# A helical minibinder for a cupin domain protein

The target was an (S)-ureidoglycine aminohydrolase cupin domain-containing protein from Mycobacteriaceae, and the binder was a 63-residue minibinder.

Target sequence: MQSAFAQDDDLMDSPIDPSWVIEGQPRARSRRWHTSGDSAVEFYIWDCSAGTFDWTFSSEEAVHIVAGEVRIGDPQTGIWLRPGDSAVFAAGTTHRWHVPDYVRKHATLRSPLPRMLIRAGRFATRVGRRLAAGSGRMTH

Starting binder: LIKAIVAFLIELTEYRISRYGFSASYNRHMGDIAAAKRDEATVRRLQRRLRRLERLQRALYAA

Backbone model:
């Protein structure tokens, strides 16, 4: 079992694309702190200084705020995320992030699997269950 | 046969879009903007291909 490193301070510079920046000079850092045993899920610590930028999520991403705060969206319609809050960002969406001072998040990303392999696995399981039911216990 | 081939190509293209999107997100988190932009360009090319395949599929089923 692996634990999150909430107070880890060995983050690497992770520059935000300058073309995404709207206001300020936000400076981000990140580190991948865990990869799942099957390599399908990656876990990141990320933080960022004050600024406003549009982030395009090319993959579904789960976010948990652990320090500071960030507003997602416009001042009138946006929501604030603070320590203890979570959000999921859909792949192919762009969201405005406004960091007034500082924010730290833990992020989780999942690598996709081909649907053909998923369907093949379901078929194999279904065939295995029929063979087991038809020929008795397979564990003997 | 043609309908099954088009459906397969749609699923393959959707998977590749997702895989390169995941790579782009990895590279953005690691600060490798150039690599992320290459991945994102691949996603855009595949999205155009997907739209063409989807139009073809609709035409095949409308007949």
């Amino acid at each position: 079992m692996q634990s999150a490193f909430a107070q880890d301070d060995d983050l690497m510079d992770s520059p935000i694309d300058p073309s995404w920046v709207i206001e300020g000079q936000p400076r981000a850092r990140s580190r991948r702190w865990h990869t799942s045993g099957d390599s399908a899920v990656e876990f990141y610590i990320w933080d960022c200084s004050a600024g406003t930028f549009d982030w395009t999520f090319s993959s579904e991403e789960a976010v948990h705020i652990v320090a500071g705060e960030v507003r997602i969206g416009d001042p009138q319609t946006g929501i604030w995320l603070r320590p203890g809050d979570s959000a999921v960002f859909a792949a192919g969406t762009t969201h405005r992030w406004h960091v007034p001072d500082y924010v730290r998040k833990h992020a989780t990303l999942r690598s996709p699997l081909p649907r053909m392999l998923i369907r093949a696995g379901r078929f194999a399981t279904r065939v295995g269950r029929r063979l087991a039911a038809g020929s008795g216990r397979m564990t003997h | 046969l043609i309908k099954a081939i088009v459906a397969f190509l749609i699923e393959l293209t959707e998977y590749r879009i997702s895989r390169y999107g995941f790579s782009a997100s990895y590279n953005r988190h690691m600060g490798d903007i150039a690599a992320a932009k290459r991945d994102e360009a691949t996603v855009r090319r595949l999205q155009r291909r997907l739209r063409r395949l989807e139009r073809l599929q609709r035409a095949l089923y409308a007949a």

The site comprised strand residues, including Y44, W55 and L109, and flanking loops and helices around S14 to W20 and S111 to L117. Names such as Y44 always denote target residues; binder residues are identified by position. All structures and binding effects were predicted from modelled interfaces, not measured. Each step was compared with the parent, the best design up to that point.

## Step 1: R to K at position 28

Carrying K in place of R at position 28, in helix 1, the binder was predicted to be impaired in binding. Arginine had lain against W20 and W55 and formed a salt bridge with D17. The variant could not be placed reliably, suggesting that charge alone did not replace arginine's flat guanidinium group. The parent was kept.

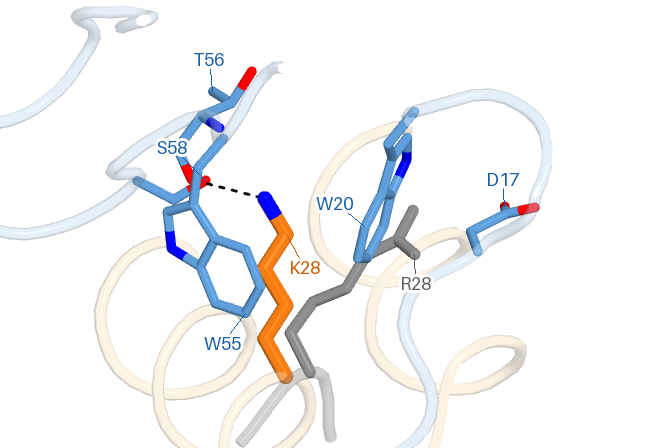
R to K at position 28 near target D17, W20 and W55, with the old side chain gray, the new one orange and target residues blue. In every panel, a dashed line is a polar contact in that particular model; the text counts only contacts that most of the models share.

## Step 2: S to G at position 18, F to L at position 22

These helix 1 mutations were predicted to help binding. Serine had rested on P112, whereas glycine made a backbone hydrogen bond to S111. Leucine kept phenylalanine's contacts with E42 and L109 to S111. Smaller side chains may have seated the helix better, although neither was tested alone. Both were carried forward.

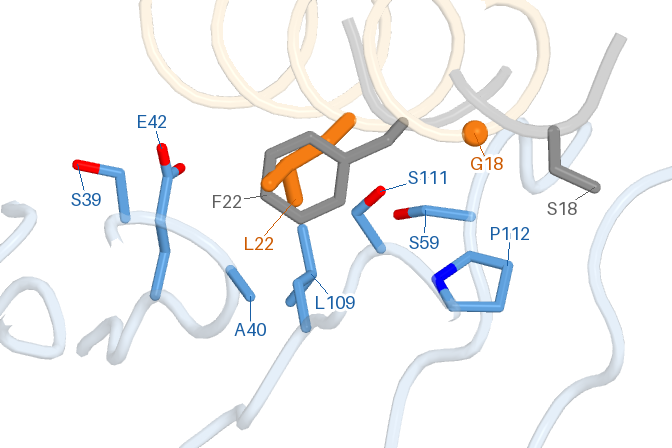
S to G at position 18 and F to L at position 22, near target E42, L109 and S111.

## Step 3: L to N at position 22, R to A at position 28

With this pair, the binder was expected to attach far less firmly, and no dependable complex emerged. Asparagine put a polar amide where leucine had met L109, while alanine lacked arginine's reach toward D17 and the tryptophans. Either loss could have been responsible, and neither mutation was kept.

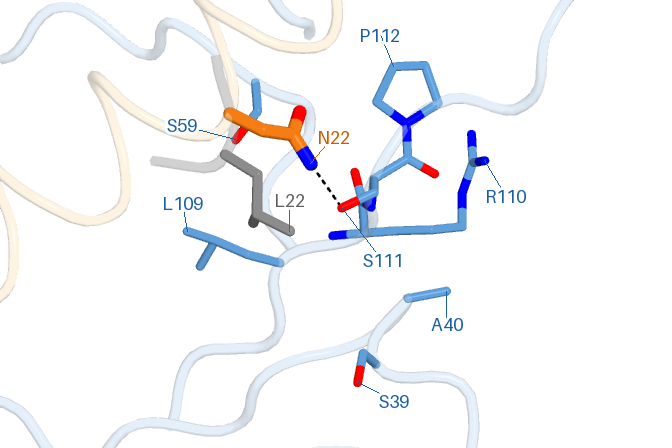
L to N at position 22, near target L109, R110 and S111.

## Step 4: G to Y at position 21, H to M at position 29

After these helix 1 mutations, the complex was predicted to form much less readily, and its geometry was uncertain. Glycine had grazed S58 and S59, perhaps leaving no room for tyrosine. Methionine removed a ring that had fitted against Y44, W46 and L109. The parent stood.

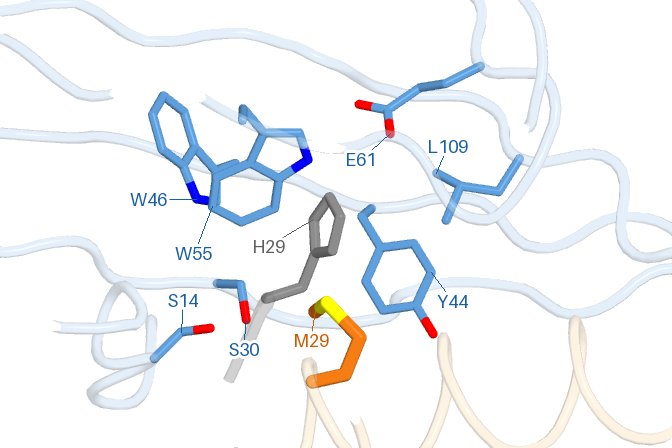
H to M at position 29, near target Y44, W46 and L109.

## Step 5: Y to V at position 15, Y to L at position 26

With both helix 1 tyrosines replaced, predicted binding was essentially unchanged. Valine retained the P114 contact and added L117; leucine retained Y44 and exchanged R32 for E42. Neither ring appeared essential, but the pair was not adopted.

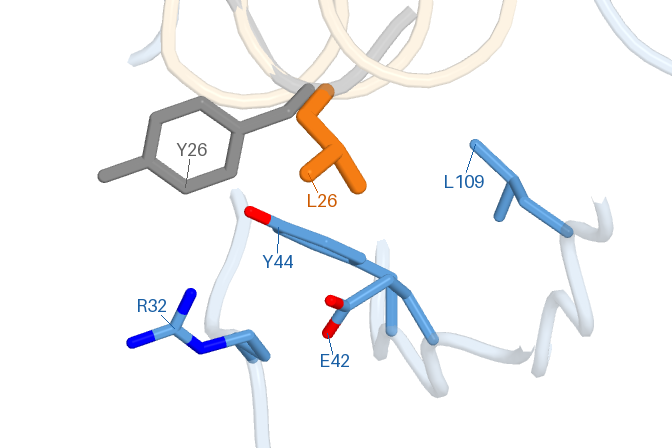
Y to L at position 26, near target R32, E42 and Y44.

## Step 6: R to V at position 19, S to H at position 25

This helix 1 pair greatly hurt computed binding and was dropped. Arginine had hydrogen-bonded to the S39 backbone, and serine to S59. Valine's side chain cannot make such bonds, and histidine may have been too bulky, but no trustworthy structure was available to confirm either explanation.

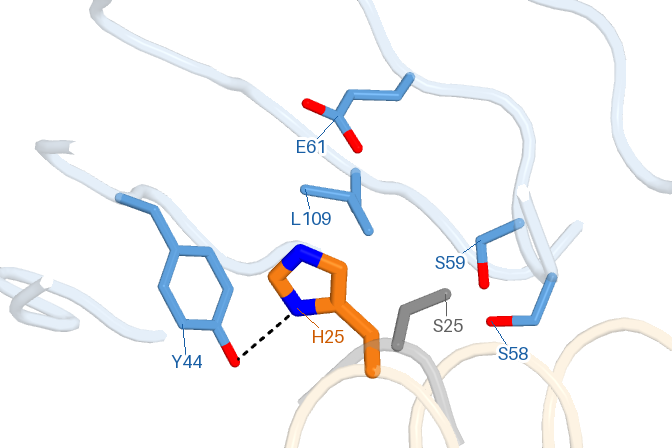
S to H at position 25, near target S58, S59 and L109.

## Step 7: I to N at position 33, K to Y at position 37

Carrying these helix 2 mutations, the binder was expected to attach less firmly. Asparagine preserved isoleucine's contact with D17 and added a hydrogen bond to the P15 backbone. Lysine had brushed D17, whereas tyrosine found no lasting partner. Removing positive charge near that aspartate may have been costly. The parent remained.

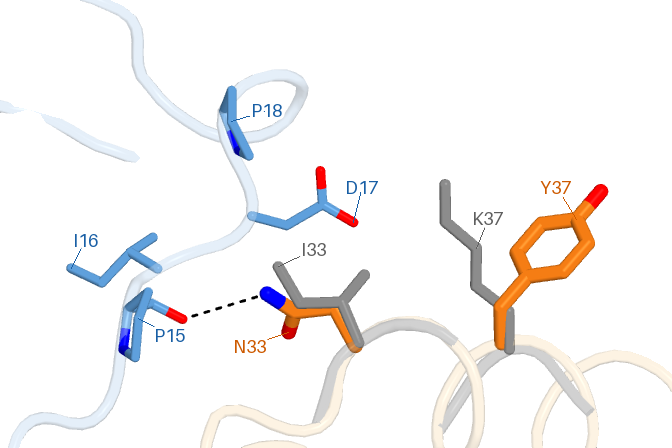
I to N at position 33 and K to Y at position 37, near target P15 and D17.

## Step 8: R to A at position 28, K to E at position 37

With these substitutions, the complex was predicted to form far less readily, and the binder found no convincing placement. Two positive charges near D17 disappeared, and glutamate may have added repulsion. Alanine also offered little surface to W20 and W55. Both mutations were discarded.

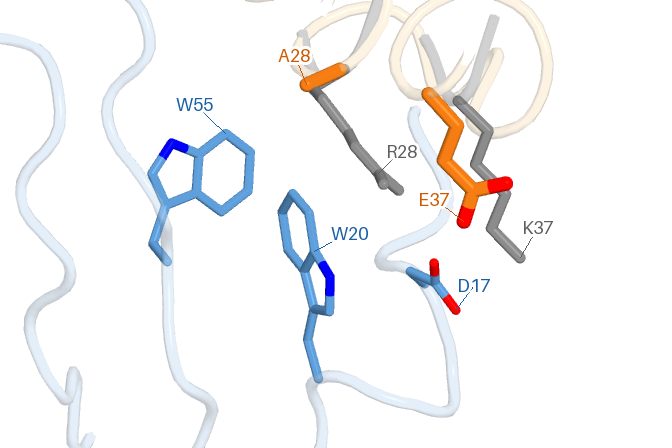
R to A at position 28 and K to E at position 37, near target D17, W20 and W55.

## Step 9: Y to G at position 26, R to Y at position 28

Relative to the parent, this variant was greatly improved in predicted binding. Tyrosine at position 28 lay against W20 and W55 without arginine's salt bridge to D17, suggesting that a broad, flat side chain mattered more than charge.

Glycine at position 26 gave up packing against R32 and only skimmed Y44. Meanwhile, position 22 gained contact with S59, position 25 with L109 and position 29 with W55, as though the helix had settled closer. The mutations' contributions could not be separated, and both entered the parent.

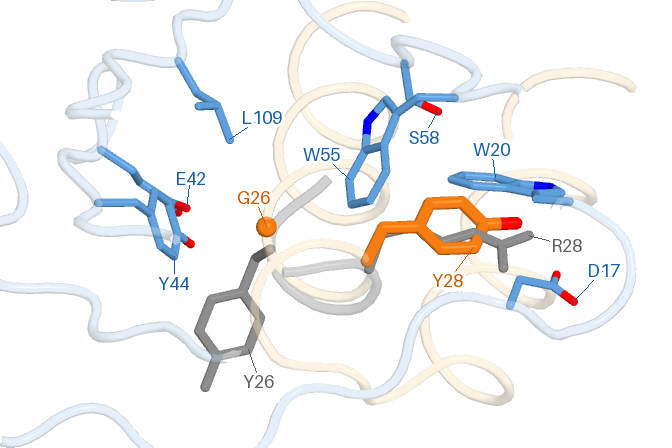
Y to G at position 26 and R to Y at position 28, near target W20, Y44 and W55.

## Step 10: G to N at position 31

This mutation, in the loop between the binder's helices, severely hurt predicted binding. Asparagine pressed against S14 and P15, which glycine had scarcely reached, while position 29 lost its hydrogen bond to E61. The loop may have needed glycine's small size or backbone freedom. Glycine was retained.

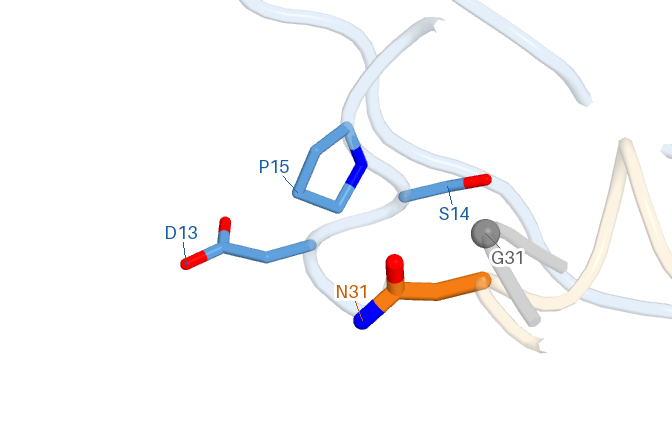
G to N at position 31, near target D13, S14 and P15.

## Step 11: L to Y at position 22, S to R at position 25

Bearing these larger residues, the binder was expected to attach much less firmly, and it could not be positioned with confidence. Leucine had nestled among A40, E42 and L109 to S111, with serine against S58, S59 and L109. Overcrowding was a plausible cause, and the parent was kept.

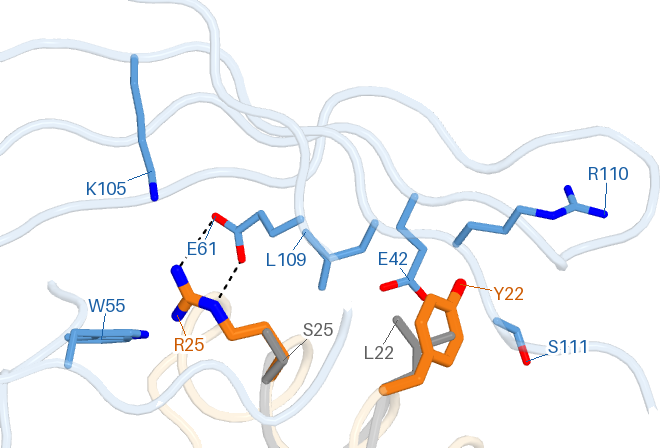
L to Y at position 22 and S to R at position 25, near target E42, E61 and L109.

## Step 12: A to Y at position 24, S to K at position 25

With these helix 1 neighbours mutated, the complex was predicted to form far less readily, and its arrangement was unresolved. Alanine had lightly touched S58, and serine had hydrogen-bonded to S59. That target loop probably could not accommodate the added bulk. Neither mutation was retained.

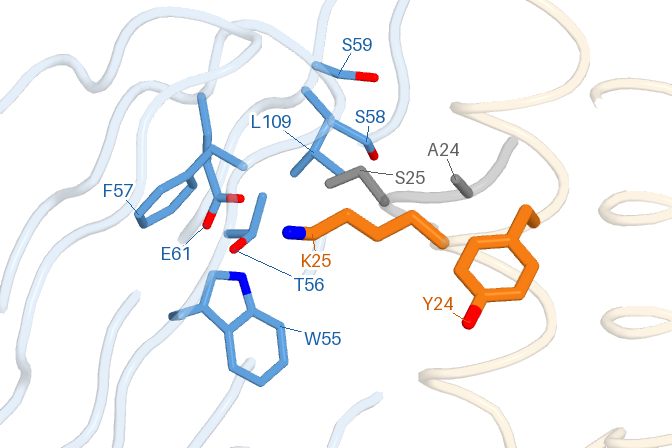
A to Y at position 24 and S to K at position 25, near target W55, S58 and S59.

## Step 13: R to Q at position 19, H to Y at position 29

Carrying this pair, the binder was impaired in modelled binding. Glutamine lost arginine's hold on S39. Tyrosine preserved histidine's contacts, including hydrogen bonds to E61 and K105, and added packing against both. The contacts pointed toward position 19 as the cause without isolating it. The parent stood.

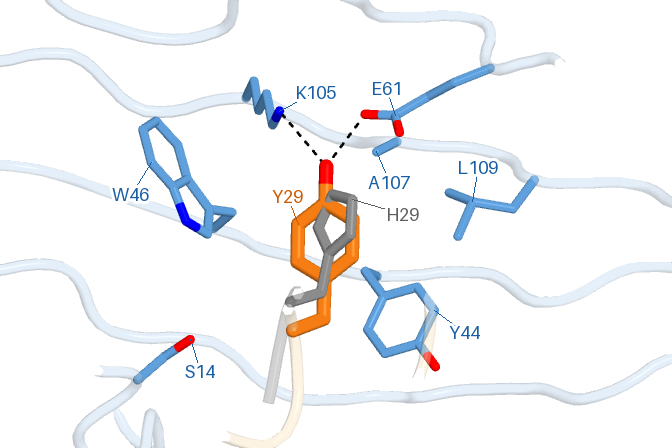
H to Y at position 29, near target Y44, E61 and K105.

## Step 14: E to M at position 11

This helix 1 mutation was predicted to help binding. Glutamate had formed a salt bridge with R119 and hydrogen bonds to the backbones of R115 and M116. Methionine instead rested on P114, while position 14 gained a hydrogen bond to the R115 backbone, and positions 18 and 19 gained backbone bonds to S111. A nonpolar side chain apparently suited the proline ring and let nearby residues engage. The variant became the parent.

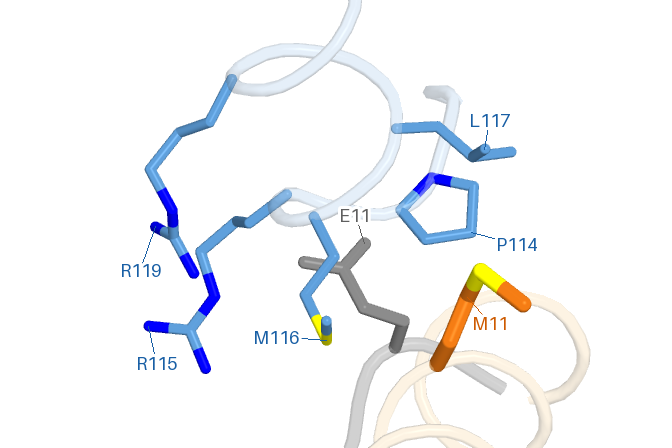
E to M at position 11, near target P114, R115, M116 and R119.

## Step 15: E to I at position 14, L to T at position 22

Together, these helix 1 mutations were expected to make attachment far less firm. Isoleucine still touched P114 but lost glutamate's salt bridge and hydrogen bond to R115. Threonine replaced leucine's broad packing with hydrogen bonds to S111, which seemingly did not offset the losses. Both were dropped.

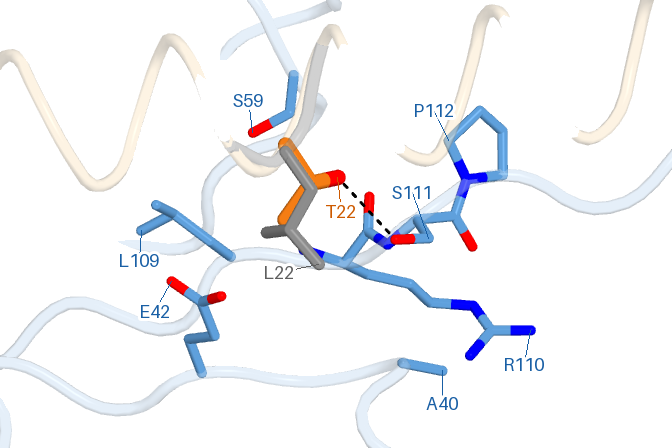
L to T at position 22, near target A40, L109 and S111.

## Step 16: A to H at position 24, M to H at position 30

With two new histidines in helix 1, the complex was predicted to form much less readily. Position 24 gained a hydrogen bond to S58, but position 25 stopped packing there. Position 30 exchanged methionine's contact with Y44 for a hydrogen bond to R32. The new bonds may not have repaid the lost packing, and the parent remained.

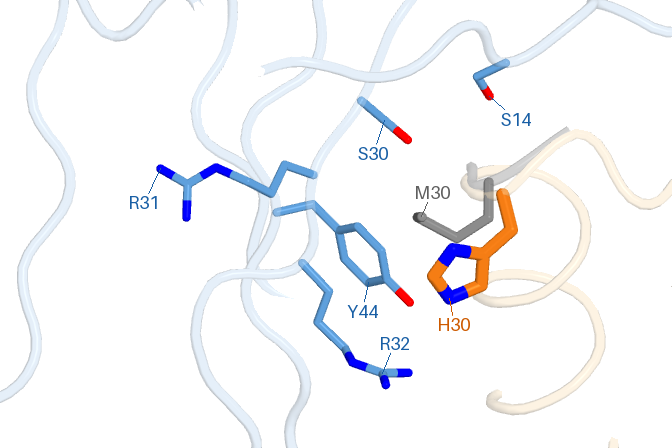
M to H at position 30, near target R32 and Y44.

## Step 17: E to Y at position 14, H to Y at position 29

Carrying these tyrosines, the binder was strongly impaired in predicted binding. Position 14 lay against P112 and P114 but no longer bonded to R115, which also lost its salt bridge with position 54. Position 29 kept its partners, although position 28 lost W55. Either mutation could have contributed, and neither was kept.

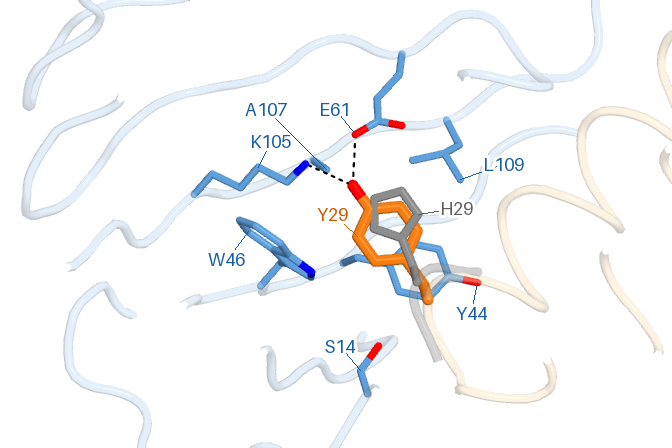
H to Y at position 29, near target W46, E61 and K105.

## The best-ranked design

The step 14 variant ranked highest, far above the start in predicted binding. It carried E to M at position 11, S to G at position 18, F to L at position 22, Y to G at position 26 and R to Y at position 28, and its interface was modelled with confidence.

Final binder: LIKAIVAFLIMLTEYRIGRYGLSASGNYHMGDIAAAKRDEATVRRLQRRLRRLERLQRALYAA

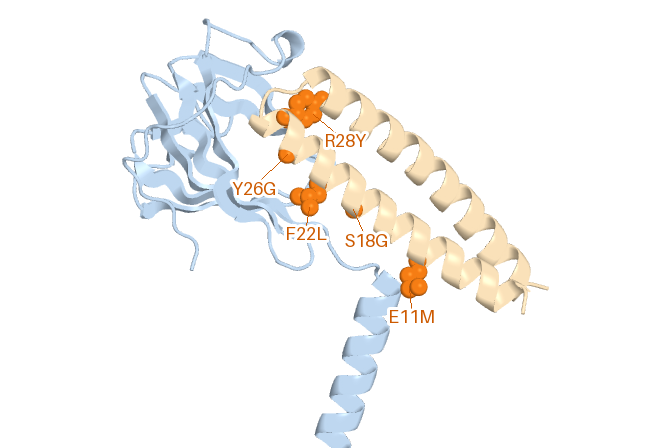
The final complex, with the target pale blue, the binder pale orange and side chains that differ from the start as orange spheres.

## What the target wanted from a binder

The predictions favored a close-fitting helix 1, with leucine at position 22 against L109, serine at position 25 beside S59, and tyrosine at position 28 against W20 and W55. Histidine at position 29 combined aromatic packing with hydrogen bonds to E61 and K105. Methionines at positions 11 and 30 covered P114 and Y44, and glycine suited positions 18, 26 and 31. Around this core, glutamates at positions 14 and 54 paired with R115, arginine at position 19 with S39, and lysine at position 37 with D17.

The predictions disfavored bulk at positions 21, 24 and 25, polar residues at position 22, lysine or alanine at position 28, and asparagine at position 31. Only positions 11, 28 and 31 were mutated alone, so the other preferences were less certain. Across the series, extra hydrogen bonds did not ensure better predicted binding when existing packing was lost.